The starting design was a nanobody modelled against a META domain-containing protein from Flavobacterium; the target sequence may be a single domain of that protein. The nanobody sat with CDR3 spread over a largely hydrophobic surface and CDR1 and CDR2 reaching more polar ground nearby. Every structure and binding effect described here was computed, and none was measured.

Target sequence: MKFKLLSILLLVIFISCKNDKPKINKNSKFVKTWFDTVRMTPFTSELTINENNTFDYSGGACTSSFESKGIWKIEKNILILNSLKTKKCIWKNNFGLLCSKEDFDKIINDNKTIKNCNPNSEKSYIIFNNEKFHLRNDTLIHIEVNKNCPKLKIAFSSKKKIRKNI

Starting design: EVQLVESGGGLVQAGGSLRLSCAASGFNVNRVAMDWYRQAPGKQRVVVASISRSGSTTYSNSVKGRFTISRDNAKNTVYLQMNSLKPEDTAVYYCAARVPNFPVPGTYDYWGQGTQVTVSS

The two are predicted to dock like this:
């Protein structure tokens, strides 16, 4: 009985320590660093799609900055990004366009990462919420779902532009 | 519901002063960037002063040193103190609330109705 219990315990320990890791797609054309396009002026930004199913997002202008971190997956050749929650007290913005009173009203009283905290900078955390992108040539193109705006394409390029142009 | 109501405009002689107020409701003024714009007759609406969510201020060159933007979070109100007024300052003044938007600037600012400022020579 003691040896059978020890074998079951060892098996349970090995099974319990196994976490399901995200599937890694090393051959994905999405896995690289993507850079802002001229339509994003005055902001510069980088979107890095990592091999390990994570992404990093950062950018800004002279007096403001923004960031995000999260996970990605691919479905039917569409890149899908979802931000992880942050523990930092900073401002919160949704990824995408802000073009109407309805959009404004949705975010104005929910624009902090932690309810009732006091952000101490102009930094923002950007929420990707099932944000979808398709690839055309060397351009990563956001699939817009917001009907409140004129049609604008949010797009990232595989080529870096090294300048600040405000 | 979000609302912005400007007040404090009027007729003033050159060299005088006015204080504009922008009372906000439906949100706290310290959650957004707040701007003062003006539109002179026959001209485009232009920004003259801004205050960021963190309280940093910026001014157009035409008003720098004469105008001061400030806010009172307890009264949920933004002010534009206008000193050394010139006839060129004659315009409708608008308060606007702006949430920073990424990765591109948003195409929507929320506006008040405006208040007339007239500076006579």
């Amino acid at each position: 009985m003691k040896f059978k219990l020890l074998s079951i315990l060892l098996l349970v320990i090995f099974i319990s320590c196994k976490n399901d890791k995200p599937k890694i797609n090393k051959n994905s054309k999405f896995v690289k660093t993507w850079f802002d396009t001229v339509r994003m002026t005055p902001f510069t930004s980088e979107l890095t799609i990592n091999e390990n199913n994570t992404f990093d997002y950062s950018g800004g202008a002279c007096t403001s900055s923004f960031e995000s971190k999260g996970i990605w997956k691919i479905e039917k050749n569409i890149l899908i990004l979802n931000s992880l929650k942050t523990k930092k007290c900073i401002w919160k913005n949704n990824f995408g366009l802000l073009c109407s009173k309805e959009d404004f009203d949705k975010i104005i009283n929910d624009n902090k990462t932690i309810k009732n905290c006091n952000p101490n900078s102009e930094k923002s955390y950007i929420i990707f919420n099932n944000e979808k992108f398709h690839l055309r040539n060397d351009t990563l193109i956001h699939i817009e779902v917001n009907k409140n705006c004129p049609k604008l394409k949010i797009a990232f390029s595989s080529k870096k532009k090294i300048r600040k142009n405000i | 519901e979000v609302q912005l109501v400007e007040s404090g405009g009027g007729l003033v002689q050159a060299g005088g002063s006015l204080r504009l107020s922008c009372a906000a409701s439906g949100f706290n003024v310290n959650r957004v960037a707040m701007d003062w714009y003006r539109q002179a007759p026959g001209k485009q609406r232009v920004v003259v002063a801004s205050i960021s969510r963190s309280g940093s201020t910026t001014y157009s060159n035409s008003v720098k040193g004469r105008f001061t933007i400030s806010r009172d979070n307890a009264k949920n109100t933004v002010y534009l103190q206008m000193n050394s007024l010139k006839p060129e300052d004659t315009a409708v003044y608008y308060c606007a609330a702006r949430v920073p938007n990424f990765p591109v600037p948003g195409t929507y600012d929320y506006w008040g109705q405006g208040t007339q400022v007239t500076v006579s020579s």

Residues are numbered sequentially along each chain, without an antibody scheme. In CDR3, the binder's Phe102, Pro103 and Pro105 lay among target residues including Met40, Phe43, Phe66 and Phe95. A target helix carrying Lys101, Phe104 and Ile108 met the binder's Val2, Phe27, Val32, Val99, Tyr108 and Tyr110. Binder Arg31 hydrogen-bonded to target Asn111, while CDR2 gathered around target Glu122.

The first trial put isoleucine in place of Thr107, a CDR3 residue that only grazed target Leu98. It scored below the starting design. The isoleucine brushed target Leu97, Pro150 and Leu152, and binder Pro103 lost its packing on target Met40. The larger hydrophobic side chain apparently found little to bury itself against.

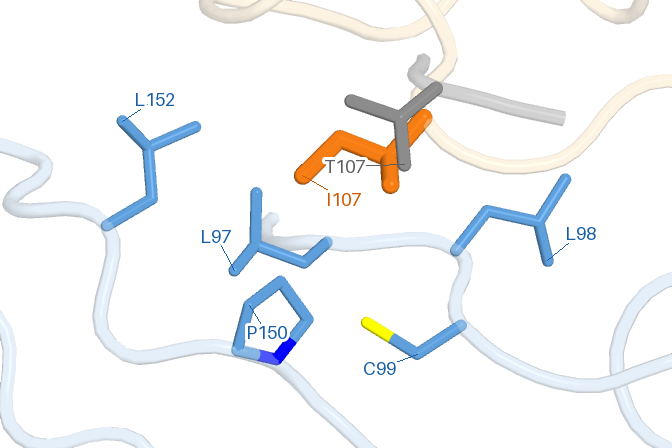
Isoleucine (orange) in place of Thr107 (gray), with target Leu97, Leu98, Pro150 and Leu152 in blue. Here and below, any dashes link polar atoms that lie close in one sampled model; the discussion ignores those that don't recur across predictions.

Next came valine in place of Thr107, the same threonine at the fringe of target Leu98. This scored far below the starting design. Valine kept the faint contact, and binder Val99 gained packing on target Ile108. Both swaps removed a hydroxyl that may have been useful, but the contacts did not explain why valine fared worse than isoleucine.

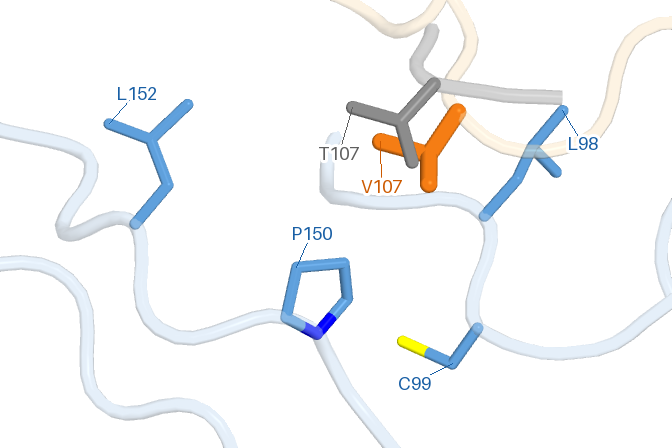
Valine in place of Thr107, with target Leu98, Cys99, Pro150 and Leu152.

Phenylalanine in place of Val99 enlarged a CDR3 side chain that rested against target Leu98 and Phe104. The variant scored far below the starting design and could not be placed reliably on the target. A plausible reading is that the space fitted valine and had no room for a ring.

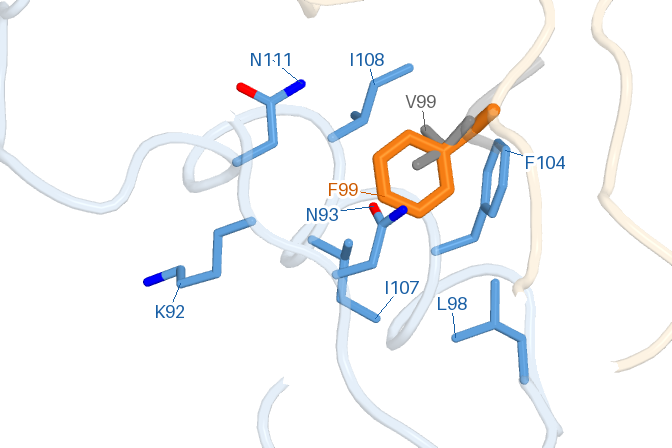
Phenylalanine in place of Val99, with target residues including Leu98, Phe104, Ile107 and Ile108.

The fourth trial set threonine in place of Pro103, which lay against target Met40, Phe95 and Ile154. The result scored far below the starting design. Threonine kept the Phe95 contact and hydrogen-bonded to the backbone of target Gly96, but gave up Met40 and Ile154. The new bond probably could not repay the loss of proline's packing and its restraint on the loop.

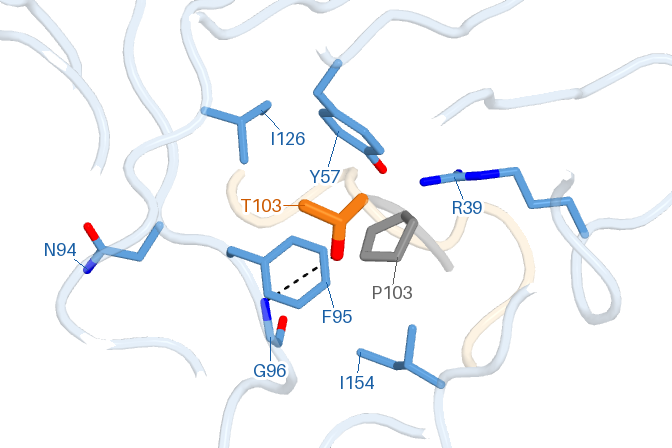
Threonine in place of Pro103, with target residues including Phe95, Gly96 and Ile154.

At the end of CDR3, glutamine went in place of Tyr110, which had leaned on target Lys101 and Phe104. This swap scored above the starting design and was carried forward. Glutamine kept both contacts, and binder Val2 gained backbone hydrogen bonds to target Lys101 and Asp105, although CDR2 lost some bonds to target Glu122 and Ser124. A slimmer polar side chain may have let the binder's N-terminus settle closer to the helix.

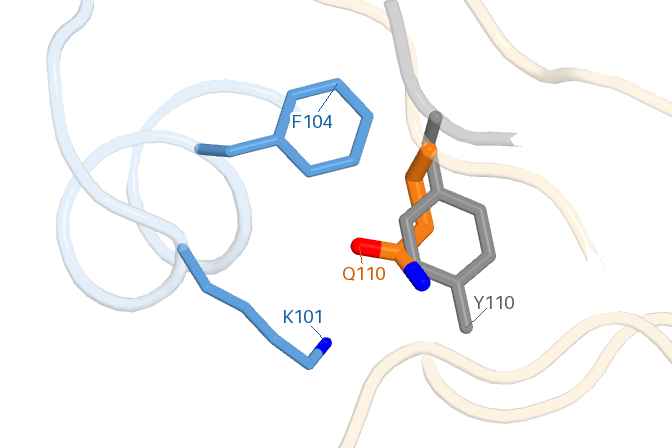
Glutamine in place of Tyr110, with target Lys101 and Phe104.

On that background, tyrosine in place of Asn30 changed a CDR1 residue that scarcely reached target Trp91. It scored about level with the best design so far and was not kept. Tyrosine made equally little contact, while binder Arg31 picked up packing on target Asn109. The position seemed too peripheral for the ring to matter.

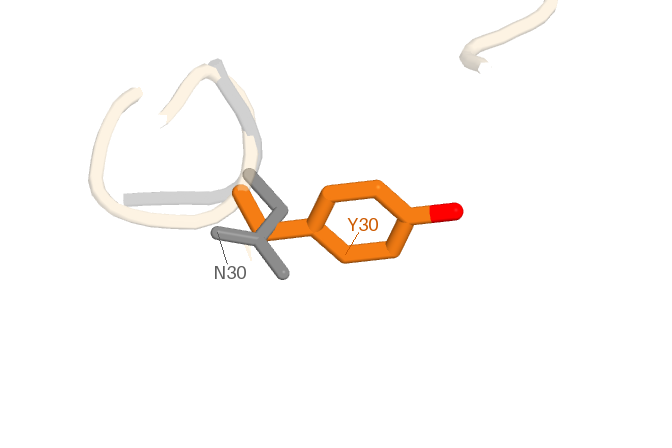
Tyrosine in place of Asn30, with no target residue near enough to be drawn.

Alanine in place of Pro103 returned to the proline that sat on target Met40, Phe95 and Ile154. It scored far below the best design so far. Alanine only skimmed target Met40 and Gly96, and binder Val99 and Asn101 lost contacts along target Leu97 and Leu98. Taken with the threonine result, this suggested that the site favored the shape and rigidity of the proline ring.

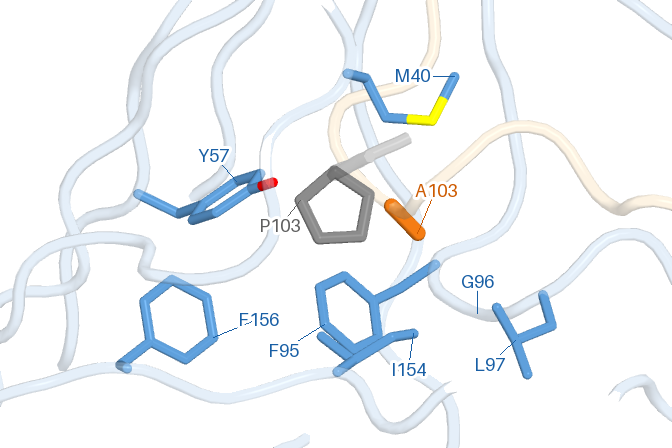
Alanine in place of Pro103, with target residues including Met40, Phe95, Gly96 and Ile154.

In CDR2, tyrosine was tried in place of Arg53, which lay against target Trp91 and formed a salt bridge with target Glu122. The design scored far below the best so far, and no dependable binding arrangement emerged. Arginine can rest on an aromatic ring while pairing with an acid, so the missing charge was a likely cause.

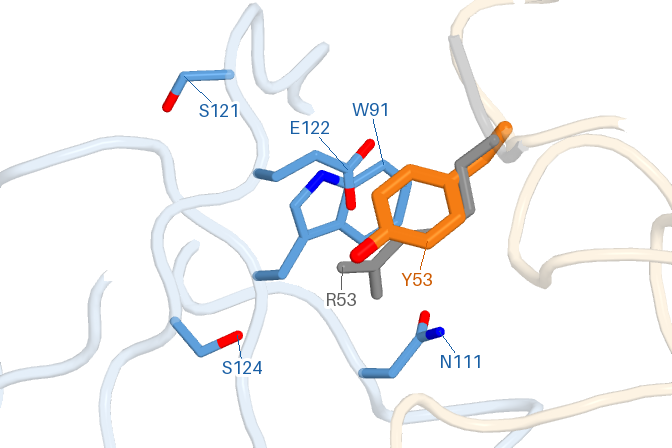
Tyrosine in place of Arg53, with the variant laid onto the earlier design's pose beside target Trp91, Glu122 and Ser124.

The ninth trial put lysine in place of Arg31, a CDR1 residue that hydrogen-bonded to target Asn111 through backbone and side chain and touched target Lys112 despite their like charges. It scored far below the best design so far. The prediction left the binder's position uncertain. Since lysine kept the charge, arginine's flat guanidinium group and its hydrogen bonding were probably what mattered.

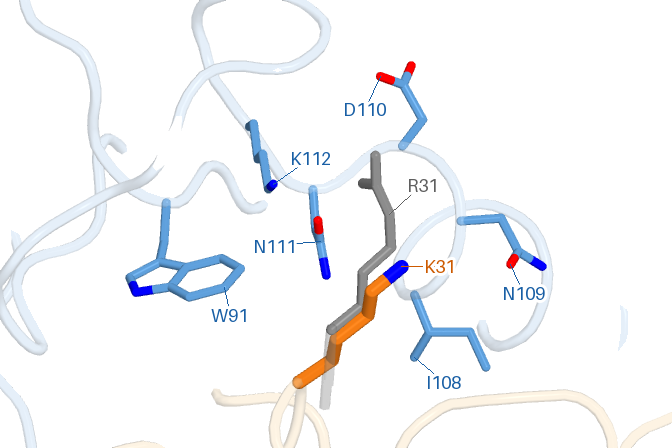
Lysine in place of Arg31, with target residues including Trp91, Asn111 and Lys112.

Glycine in place of Ala97 removed a methyl group at the base of CDR3, where the alanine had made only slight contact with target Phe104 and Ile108. This variant scored far below the best design so far, with no trustworthy placement on the target. Such faint contacts did not account for the drop; glycine may have loosened the footing of the loop.

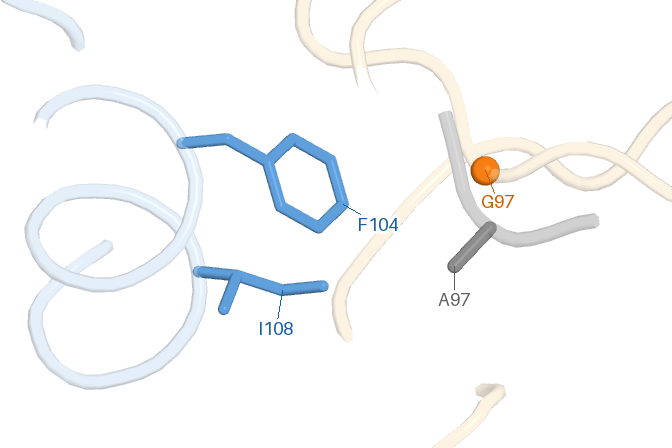
Glycine in place of Ala97, with target Phe104 and Ile108.

Another trial placed glycine in place of Phe102, which nestled among target Phe43, Phe66, Asn93 and Ile126 and shared a backbone hydrogen bond with target Gly96. Against the best design so far, it scored far below. Glycine had only glancing contact with the pocket, and neighboring binder Asn101 lost its hold on target Leu97 and Leu98. Emptying a hydrophobic pocket while making the loop more flexible was the likely cost.

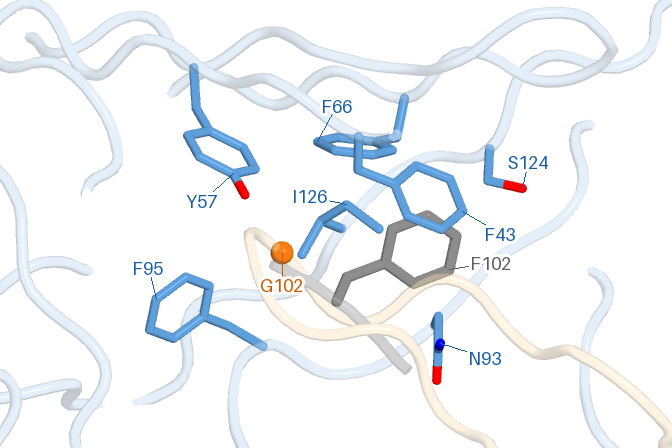
Glycine in place of Phe102, with target residues including Phe43, Tyr57, Phe66 and Ile126.

Phenylalanine in place of Tyr108 took the hydroxyl from a CDR3 residue that by then lay along target Leu98, Cys99, Ser100 and Phe104 and hydrogen-bonded to the backbone of target Lys101. The swap scored below the best design so far. The ring still packed well and its backbone bonded to that of Leu98, but the hydrogen bond to Lys101 was gone, suggesting that the hydroxyl had contributed.

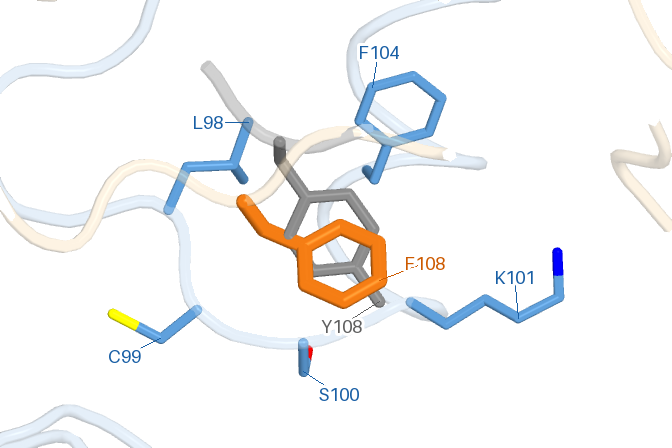
Phenylalanine in place of Tyr108, with target Leu98, Cys99, Ser100, Lys101 and Phe104.

Asparagine in place of Tyr108 offered a short polar side chain to the same target stretch, from Leu98 to Phe104. This one scored far below the best design so far. Asparagine made no consistent contact with the target. The steeper fall than with phenylalanine implied that the ring's reach and packing mattered more than polarity alone.

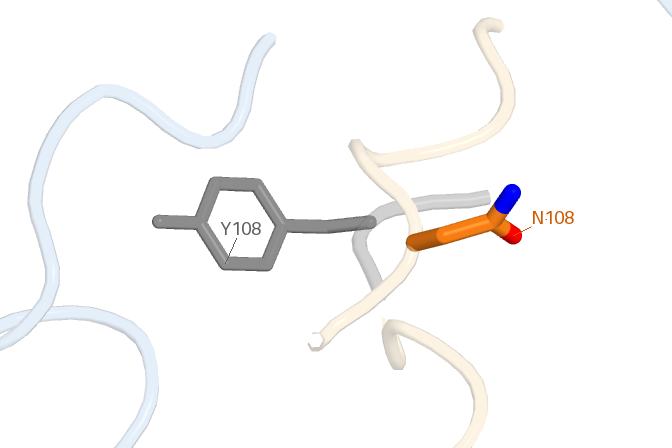
Asparagine in place of Tyr108, with the old binder laid onto the new pose and no target residue close enough to be drawn.

The fourteenth trial had valine in place of Gln110, which was in contact with target Lys101 and Phe104. It scored below the best design so far. Valine reached only Phe104, binder Val2 lost its hydrogen bond to target Asp105, and binder Tyr108 lost its bond to target Lys101, though CDR2 regained some bonds. A short, branched, nonpolar side chain seemed a poor partner for the lysine.

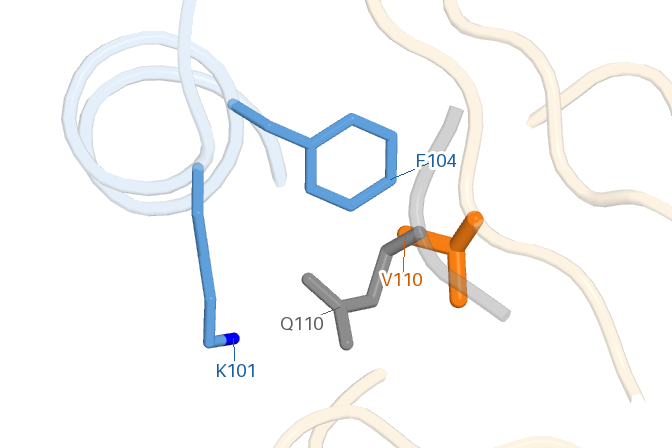
Valine in place of Gln110, with target Lys101 and Phe104.

Arginine in place of Asn101 lengthened a CDR3 residue that touched target Leu97 and hydrogen-bonded to the backbone of target Leu98. The variant scored far below the best design so far. Arginine lay against Leu98 without the hydrogen bond, and binder Phe102 lost its packing on target Phe43. The long, charged side chain probably disturbed a close fit between the loop and the target backbone.

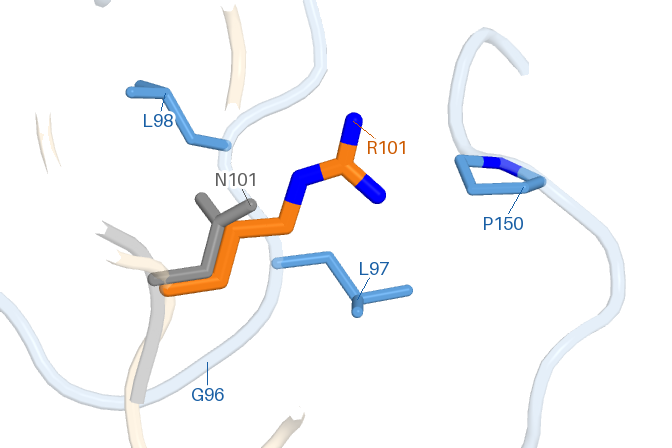
Arginine in place of Asn101, with target Gly96, Leu97, Leu98 and Pro150.

Glutamate in place of Gln110 gave a negative charge to the side chain resting on target Lys101 and Phe104. It scored above the best design so far and was kept. Glutamate formed a salt bridge with Lys101 and stayed against Phe104. It also sat near the like charge of target Asp105, with which binder Val2 lost contact, while binder Val99 gained packing on target Ile107. As glutamate and glutamine are nearly the same shape, the salt bridge was the likeliest source of the gain.

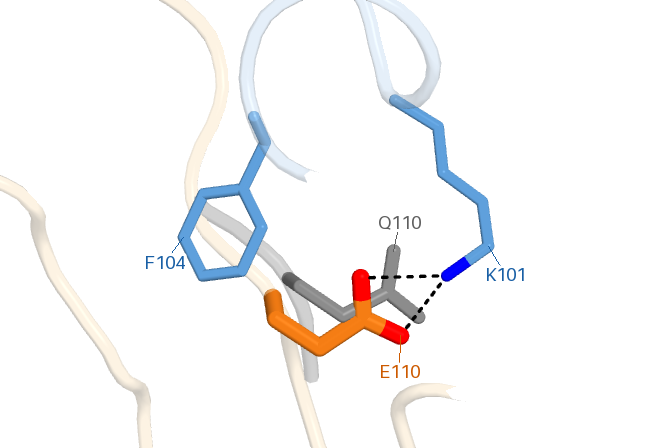
Glutamate in place of Gln110, with target Lys101 and Phe104.

Serine was then tried in place of Tyr108, which in the Glu110 design shared a backbone hydrogen bond with target Leu98 and covered target Cys99, Ser100, Lys101 and Phe104. The swap scored far below the best design so far. Like asparagine, serine had no lasting contact with the target, again suggesting that a small polar residue could not stand in for the ring.

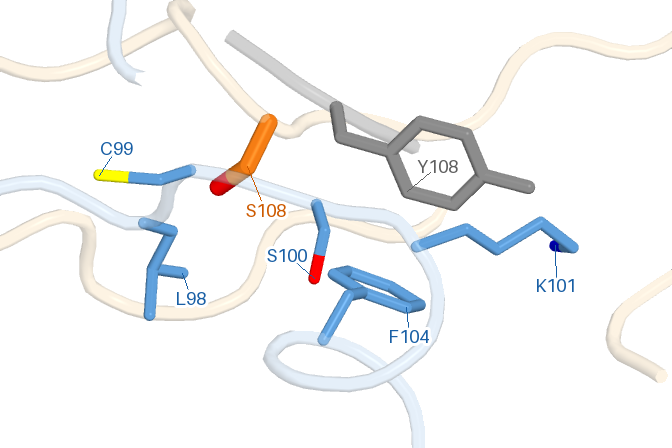
Serine in place of Tyr108, with target Leu98, Cys99, Ser100, Lys101 and Phe104.

The best design overall differed from the start only by glutamate in place of Tyr110, reached by way of glutamine. It scored far above the starting design, and its interface was predicted with confidence.

Final design: EVQLVESGGGLVQAGGSLRLSCAASGFNVNRVAMDWYRQAPGKQRVVVASISRSGSTTYSNSVKGRFTISRDNAKNTVYLQMNSLKPEDTAVYYCAARVPNFPVPGTYDEWGQGTQVTVSS

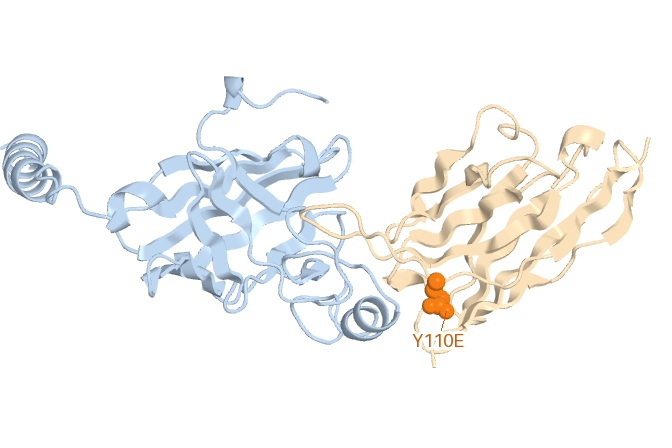
The whole final complex, with the target in pale blue, the binder in pale orange and the binder's Glu110 side chain as orange spheres.

The predictions favored a binder whose CDR3 carried most of the interface. That meant an aromatic ring at binder position 102 for the pocket lined by target Phe43, Phe66 and Ile126, proline at 103 against target Met40, Phe95 and Ile154, and tyrosine at 108 along target Leu98 to Phe104. Compact residues suited the positions beside target Leu98: valine at 99 for packing and asparagine at 101 for bonding to the target backbone. Around this core, the predictions favored arginine at 31 for target Asn111, arginine at 53 for target Trp91 and Glu122, and a slender polar side chain at 110, preferably glutamate, for target Lys101.

They disfavored trimming the binder's rings at 102, 103 and 108, adding bulk at 99 or 101, and placing glycine at 97, a hydrophobic residue at 107 or valine at 110. Even conservative swaps, such as lysine in place of Arg31 or valine in place of Thr107, carried a large predicted cost to binding.